# Annotated walk-through: a minibinder for an Impact N-terminal domain-containing protein

The target is an Impact N-terminal domain-containing protein from Opisthokonta.

Target sequence: LPTIHHGQSIIDRKSEFQGHLASICHQKQVQMVVNKLKENNKINSAKHNIVAYRLETGDGKVIGDSFDDGEHQAVGRMLHVLEQIDARNVMVVVIRWFGNILLGPDRFKPINTCTGDILEEHGY

Starting binder sequence: DELEREVERFARRQIRAARALIRLYERNRGNPRALRAIRRAMVALGRRGVRFLRNPRLGEELFRRLKRNPVYQEFSRLRREMRRLVPEMEQ

Computed backbone of the complex, before any changes:
Amino acid sequence: LPTIHHGQSIIDRKSEFQGHLASICHQKQVQMVVNKLKENNKINSAKHNIVAYRLETGDGKVIGDSFDDGEHQAVGRMLHVLEQIDARNVMVVVIRWFGNILLGPDRFKPINTCTGDILEEHGY
Amino acid sequence: DELEREVERFARRQIRAARALIRLYERNRGNPRALRAIRRAMVALGRRGVRFLRNPRLGEELFRRLKRNPVYQEFSRLRREMRRLVPEMEQ
């Protein structure tokens, strides 16, 4: 199980967003990290989690994917952050706790900020 | 274009620093104190690289050109090499 780094929370109009980062070398580790995070009761009760990762394969190609449990438009934006900085062998999970104020498209900014900040903190 | 030149200047500074750190790593593999300092420097250099690349002025069209730019390619390669070495120095 890779070490999981926990980022600083961002509060935006009562919604809370928090990023988590792990170095990975195999696609199977992605679900292992998500499962480990959900052992925490606060994370397990969160409204949404959004995952993105990028891996360099042995033949030099890069694979990446993203998935969520309801934030369909957010998945592509997180993956784009990873692509822009060319981060590899890493995954990011953003956890969102809903604060009863609908953010609409404004929710993408804190999600991207969490992703970029934790990648920057660890120099990816 | 002025922005692409700015990226190249930044990348060249990053390349010089990264090469120096990698040489220091290679010379100090048996020295845990030196490796801890080198690790911190590589992480810091990586942070500056990510911060620069997150600049919203760097648009998608510029990045398409940069992917073909040899200076940018070397900068990217060395960022990845440093990222690979950092975990080896956490012991």

Every structure and every binding outcome described here came from a structure prediction model; none was measured in the laboratory.

## Trial 1: R to I at position 79

The first reference was the starting design. Its R79, on helix 4 of the binder, used its side chain to hydrogen-bond to the backbone of the target's I85 and Y124. The mutation put a purely hydrocarbon side chain there.

Scored the R to I variant at position 79; predicted to be strongly detrimental. The reference stayed as it was. The model could not place this variant reliably, so its new contacts cannot be read. The likely reason is that isoleucine's side chain has neither the charge nor the hydrogen-bonding groups of arginine.

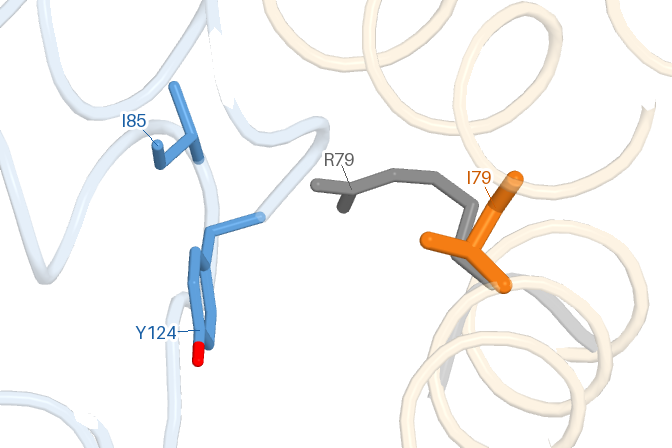
Close-up of R to I at position 79, laid onto the earlier design's pose, with the old side chain in gray, the new one in orange and the target's I85 and Y124 in blue. These views use one predicted model apiece and draw its polar contacts as dashes; the text follows the consensus of the predictions, so the two can differ.

## Trial 2: Y to F at position 72

Y72, also on helix 4, made only marginal contact with the target's Q84. The mutation removed the ring's hydroxyl and kept the rest of the aromatic side chain.

Once the Y to F variant at position 72 was considered, binding to the target was expected to stay about level with the reference, which was kept. F72 had no lasting contact with the target. Since the hydroxyl had not been bonded to the target in the reference, losing it probably cost little.

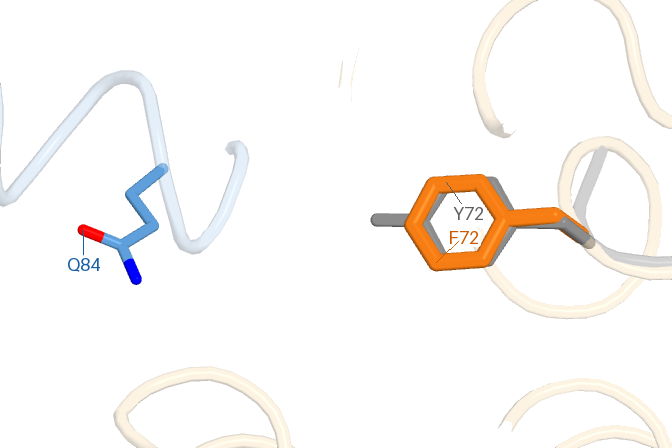
Close-up of Y to F at position 72, with the target's Q84.

## Trial 3: N to R at position 55

N55 sat in a loop of the binder, at the margin of the interface, just within reach of the target's Q84. The mutation replaced a small neutral side chain with a long, positively charged one.

In the N to R variant at position 55, the binder's predicted hold on the target was about unchanged, and the reference stayed in place. R55 settled on no target residue. A charge that finds no partner at the interface would be expected to add little, which fits this result.

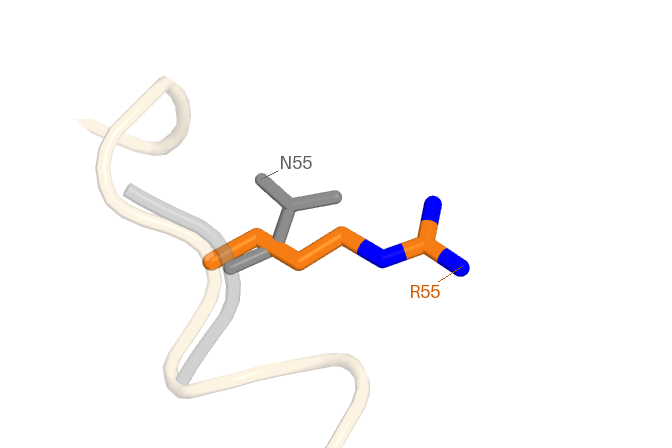
Close-up of N to R at position 55, where no target residue is close enough to be drawn.

## Trial 4: R to Y at position 79

This variant returned to R79 and its side-chain hydrogen bonds to the backbone of the target's I85 and Y124. Tyrosine is large and has a hydroxyl, but it is aromatic and uncharged.

The interaction made by the R to Y variant at position 79 was predicted to lose a great deal of strength against the reference, which was retained. Again no trustworthy pose emerged, so any contacts of Y79 are unknown. Bulk and a single hydroxyl were apparently no substitute for arginine's charged, multiply hydrogen-bonding group.

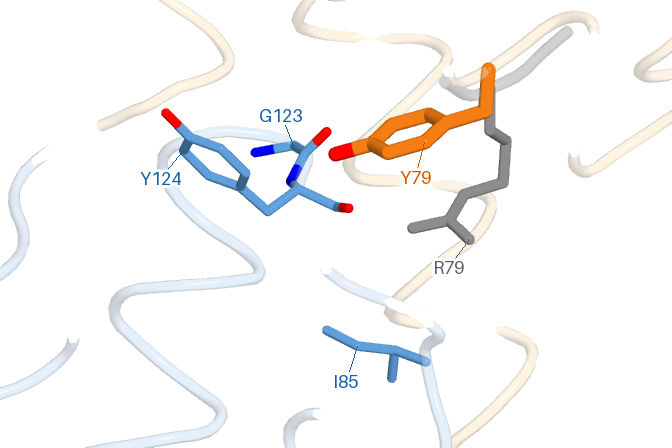
Close-up of R to Y at position 79, laid onto the earlier design's pose, with the target's I85, G123 and Y124.

## Trial 5: R to A at position 79

Here the same arginine was cut back to a methyl group, taking away its reach as well as its charge.

For this binder, R to A at position 79 was predicted to hinder binding severely. The reference did not change, and the variant's pose was too uncertain to give contacts. Isoleucine, tyrosine and alanine differ widely in size, yet all three failed in the predictions. What they share is the absence of arginine's positive charge, so that is the likeliest common cause.

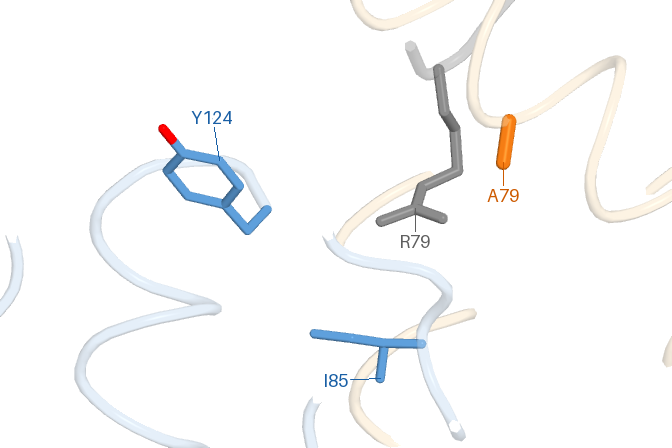
Close-up of R to A at position 79, with the target's I85 and Y124.

## Trial 6: N to D at position 55, F to L at position 63, R to N at position 80

Three mutations came together. N55 was still the loop residue at the edge of Q84. F63, on helix 3, packed against Q84. R80, on helix 4, formed a salt bridge with the target's D86 but also lay against the target's R88, which carries the same charge.

Scored the variant with D55, L63 and N80; predicted to be beneficial. It became the new reference. D55 remained marginal, L63 still packed on Q84, and N80 still packed on the target's R88, though the salt bridge to D86 was gone. Elsewhere, the binder's R54 now packed on I85, and its R84 formed a salt bridge with the target's E56. Relief of the repulsion between R80 and the target's R88 may have contributed, but the three mutations were not separated.

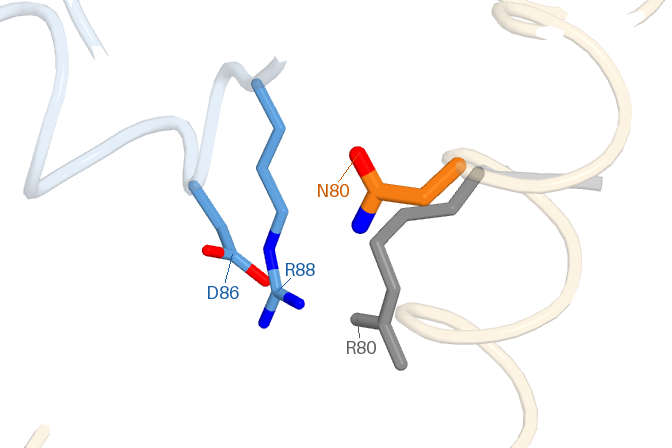
Close-up of R to N at position 80, with the target's D86 and R88.

## Trial 7: R to S at position 54, Q to R at position 73, N to R at position 80

In the new reference, R54 on helix 2 was heavily engaged: it packed on the target's I85 and G116, hydrogen-bonded to the backbone of G116, and formed salt bridges with D117 and E120. Q73 had no steady partner on the target. N80 packed on the target's R88, and its mutation restored the starting residue.

Once this triple variant was considered, binding was expected to fall far below the reference, which was kept. No dependable pose was available. Serine is too short and has no charge to replace R54's salt bridges, a plausible main cause, but the trial cannot assign blame among the three.

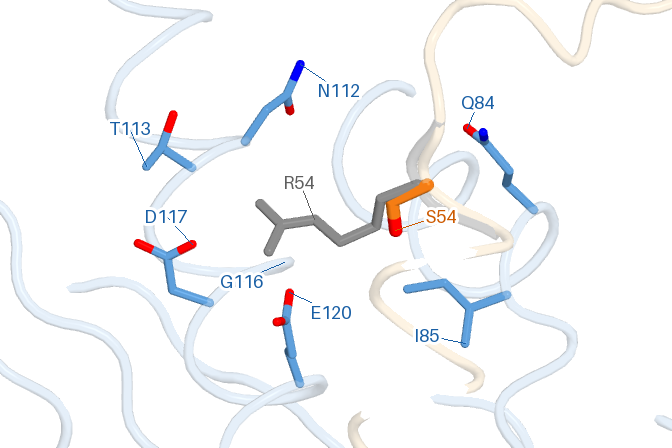
Close-up of R to S at position 54, laid onto the earlier design's pose, with the target's Q84, I85, N112, T113, G116, D117 and E120.

## Trial 8: V to H at position 50, R to K at position 51, S to D at position 76

V50, on helix 2, packed on the target's I85, E120, G123 and Y124. Its neighbor R51 packed on E120 and formed a salt bridge with it. S76, on helix 4, hydrogen-bonded to the target's D86.

In this variant, the binder's hold on the target was predicted to be far weaker, so the reference stood. The model did not settle on a pose. One candidate reason is that D76 would have set a negative charge near the equally negative D86, but the other two mutations could also have done the damage.

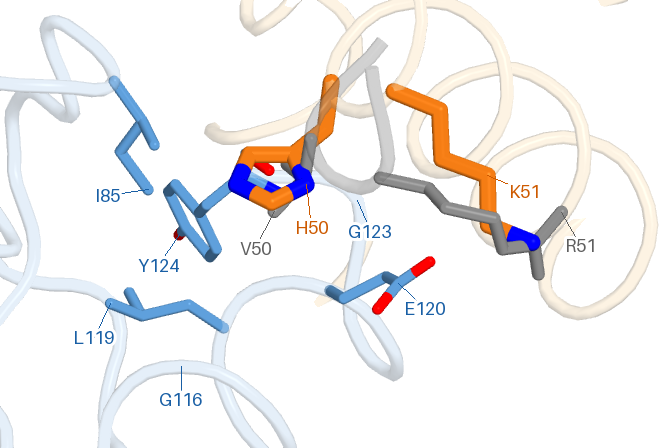
Close-up of V to H at position 50 and R to K at position 51, with the target's I85, G116, L119, E120, G123 and Y124.

## Trial 9: E to D at position 60

E60, on helix 3, packed on the target's H80 and hydrogen-bonded to it. Aspartate keeps the negative charge on a side chain one carbon shorter.

The interaction made by the E to D variant at position 60 was predicted to keep roughly the strength of the reference, which was not replaced. D60 held the hydrogen bond to H80 but no longer packed on it. Keeping the carboxylate was probably enough here.

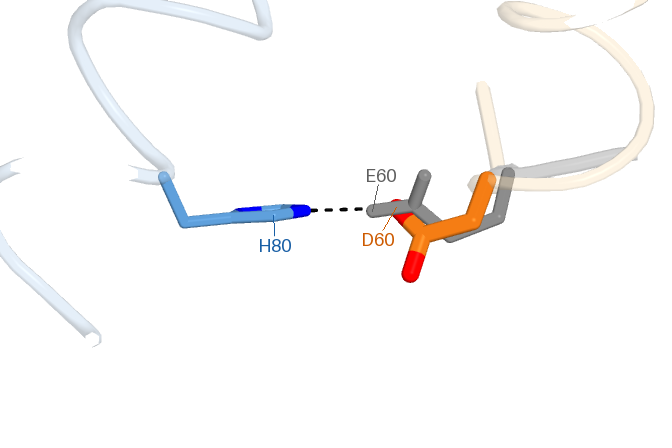
Close-up of E to D at position 60, with the target's H80.

## Trial 10: V to Y at position 50, R to K at position 51, R to L at position 83

V50 and R51 had the contacts described in trial 8. R83, on helix 4, hydrogen-bonded through its side chain to the backbone of the target's D86 and Y124 and packed on Y124.

For this binder, the three mutations together were predicted to hinder binding severely, and the reference was unchanged. With no reliable pose, the new contacts are unknown. Leucine cannot make the side-chain hydrogen bonds of R83, which may have mattered, but so may the much larger ring at position 50.

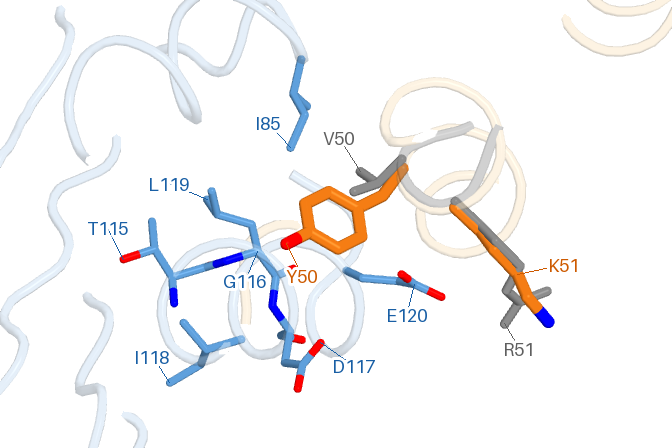
Close-up of V to Y at position 50 and R to K at position 51, laid onto the earlier design's pose, with the target's I85, T115, G116, D117, I118, L119 and E120.

## Trial 11: V to Y at position 43, R to M at position 51, R to V at position 83

V43, on helix 2, packed on the target's H122. R51 still had its salt bridge to E120, and R83 its hydrogen bonds to the target's backbone.

Scored this triple variant; predicted to be strongly detrimental. The reference was kept, and again the pose could not be trusted. Two arginines had given way to uncharged side chains that cannot replace a salt bridge, a likely part of the loss, though Y43 cannot be cleared.

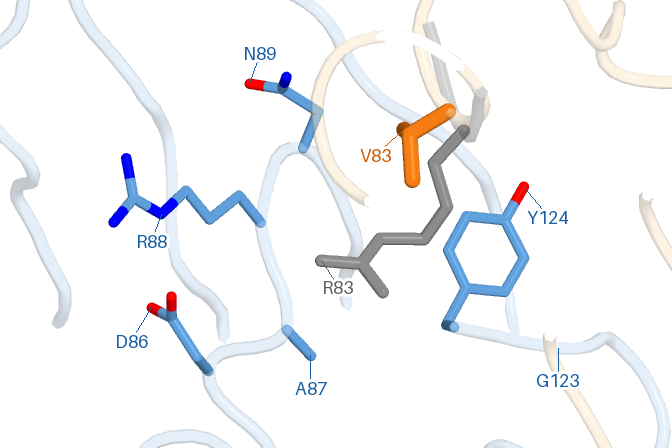
Close-up of R to V at position 83, laid onto the earlier design's pose, with the target's D86, A87, R88, N89, G123 and Y124.

## Trial 12: P to A at position 87

P87, on helix 4, only grazed the target's S23. The mutation exchanged a rigid ring for a small methyl group.

Once the P to A variant at position 87 was considered, binding was expected to increase relative to the reference, and the variant took its place. A87 grazed S23 just as the proline had, so the contacts do not explain the gain. Alanine suits a helix better than proline does, so a steadier helix is a possible reason.

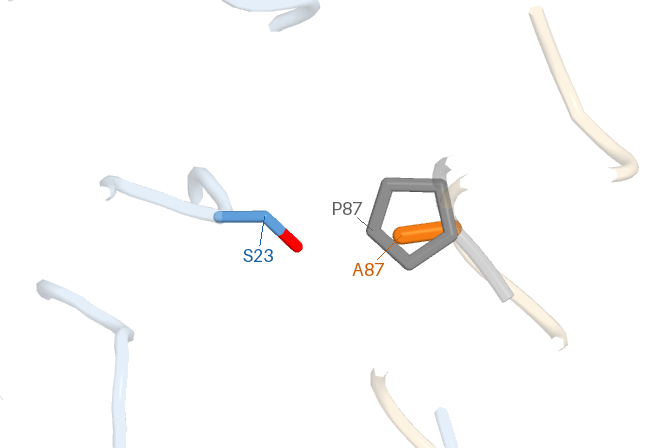
Close-up of P to A at position 87, with the target's S23.

## Trial 13: R to N at position 83

In this reference, R83 hydrogen-bonded to the backbone of the target's H122 and to Y124, and packed on G123 and Y124. Asparagine is shorter and neutral, but still polar.

In the R to N variant at position 83, the binder's hold on the target was predicted to be stronger, and this became the new reference. N83 hydrogen-bonded to the backbone of G123 and packed on Y124. R79 gained a hydrogen bond to the backbone of D86, and E90 gained one to H5, while L53 and S76 lost theirs to Q84 and D86. A compact amide may simply fit here while still bonding to the backbone, but the mixed exchange of contacts leaves that uncertain.

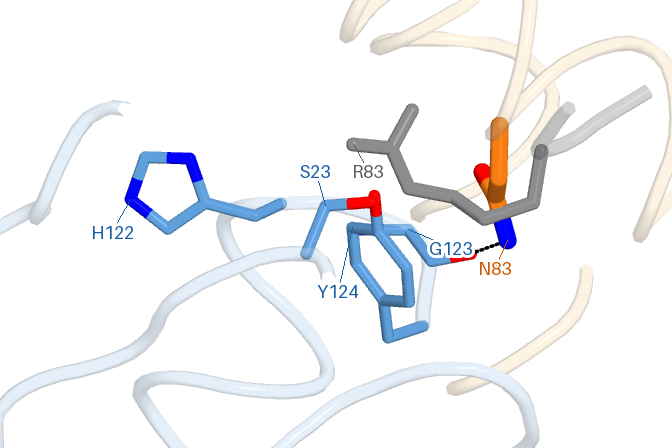
Close-up of R to N at position 83, with the target's S23, H122, G123 and Y124.

## Trial 14: R to N at position 51

This time R51, with its packing and salt bridge to the target's E120, was changed alone.

The interaction made by the R to N variant at position 51 was predicted to lose strength against the reference, which was retained. N51 still packed on E120 and hydrogen-bonded to it, and S76 regained its bond to D86. The likely cost was the positive charge: a neutral amide cannot form a salt bridge with E120.

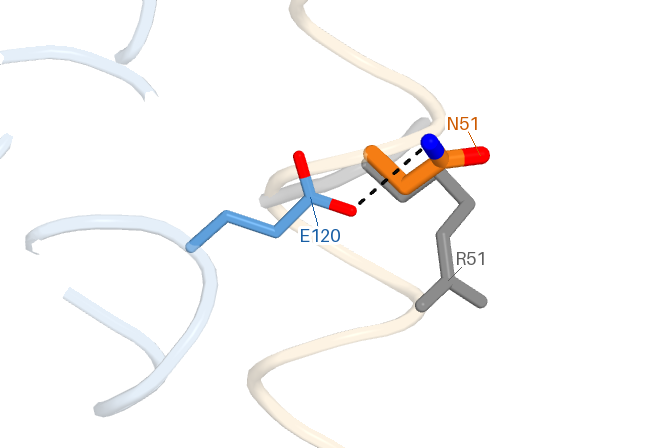
Close-up of R to N at position 51, with the target's E120.

## Trial 15: E to D at position 60, K to R at position 67, N to R at position 83

E60 now made only slight contact with H80. K67, on helix 3, lay near the target's R54, a like charge. N83 bonded to the backbone of G123 and packed on Y124, and its mutation brought back the earlier arginine.

For this binder, the combination was predicted to hinder binding severely, so the reference held. Yet D60 bonded to H80, R67 to the backbone of E83, and R83 to Y124 and the backbone of H122, while packing on G123 and Y124. S76 bonded to D86, and the binder's R84 paired with the target's E56. Lost were R79's bond to the backbone of D86 and E90's to H5. These contacts do not explain so large a drop.

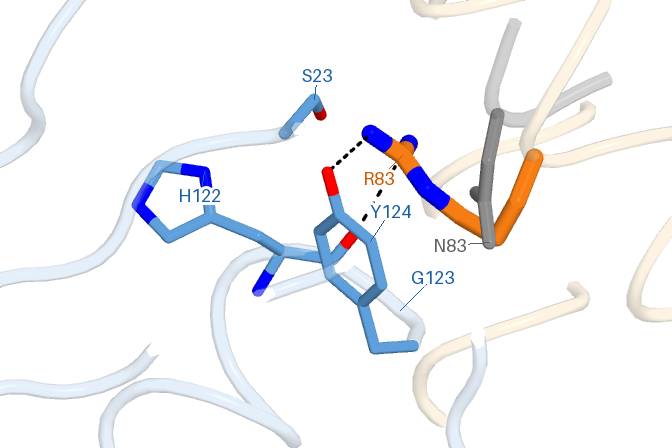
Close-up of N to R at position 83, with the target's S23, H122, G123 and Y124.

## Trial 16: E to D at position 60

The aspartate mutation was next tested alone, from the same slight contact between E60 and H80.

Scored the E to D variant at position 60; predicted to be essentially inconsequential. The reference remained. D60 gained a hydrogen bond to H80 without a clear benefit, perhaps because the charge was the same before and after. On its own, then, this mutation does not account for the loss in trial 15.

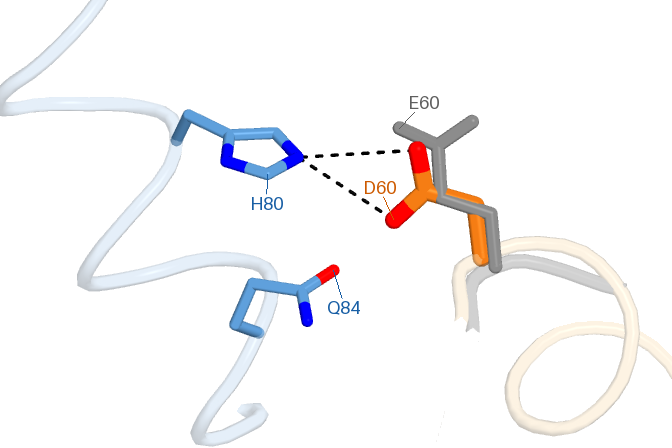
Close-up of E to D at position 60, with the target's H80 and Q84.

## Trial 17: E to D at position 60, N to R at position 83, E to R at position 88

E60 and N83 started from the contacts given in trial 15. E88, on helix 4, had no steady contact with the target, and its mutation reversed its charge.

Once this triple variant was considered, binding was expected to decrease relative to the reference, which was kept. D60 bonded to H80, R83 bonded to Y124 and packed on G123 and Y124, and the binder's R88 touched nothing steadily. S76 and R84 gained the same partners as in trial 15, and R79 and E90 lost the same bonds. With D60 neutral alone, suspicion falls on R83, R88 or both; the trial does not separate them.

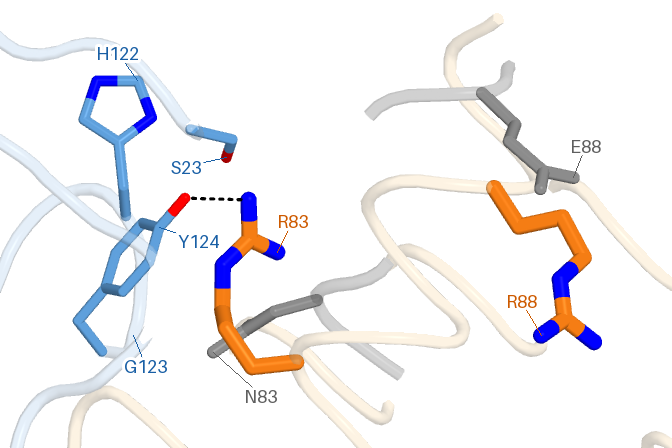
Close-up of N to R at position 83 and E to R at position 88, with the target's S23, H122, G123 and Y124.

## The final design

The best design overall was the variant from trial 13. It carried D55, L63, N80, A87 and N83, and was predicted to bind far better than the starting design.

Final binder sequence: DELEREVERFARRQIRAARALIRLYERNRGNPRALRAIRRAMVALGRRGVRFLRDPRLGEELLRRLKRNPVYQEFSRLRNEMNRLVAEMEQ

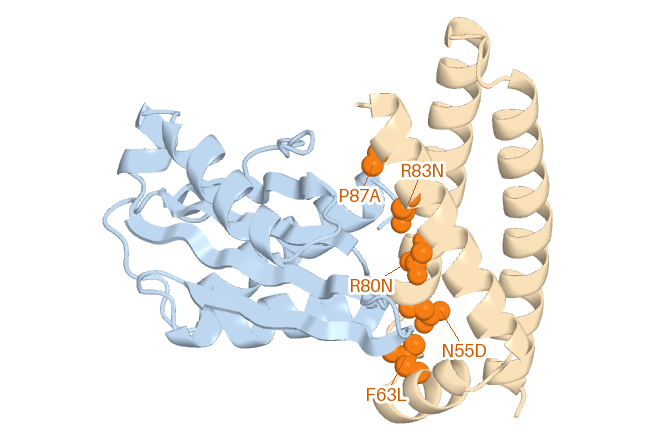
The whole final complex, with the target in pale blue, the binder in pale orange and the side chains that differ from the start as orange spheres.

## What this target wants from a binder

The predictions favor a binder that brings positive charge to the target's acidic helix end and polar groups to its exposed backbone. The firmest lesson is at position 79: keep arginine, which reaches the backbone of I85, D86 and Y124 in the final design. Three uncharged replacements, each tested alone, were all predicted to fail badly.

Position 51 also favors arginine, facing E120; asparagine alone was predicted to be worse. Lysine and methionine appeared only in failing combinations, so their own effects are unknown. R54, which pairs with D117 and E120, looks equally worth keeping, though serine there was tested only alongside other mutations.

Position 83 favors a small polar side chain, asparagine, beside G123 and Y124. Arginine, leucine and valine there all appeared in losing combinations, never alone against the asparagine. V50 and V43 supply compact hydrophobic packing near Y124 and H122; larger replacements are a risk, not a proven fault.

At position 80, neutral asparagine beside the target's R88 is a reasonable choice, and leucine at position 63 can pack on Q84, but both arrived in a group. Alanine is favored over proline at position 87. Position 60 accepts either acidic residue. Above all, avoid giving up the arginines that face the target's acidic residues and exposed backbone, and be wary of placing negative charge beside D86.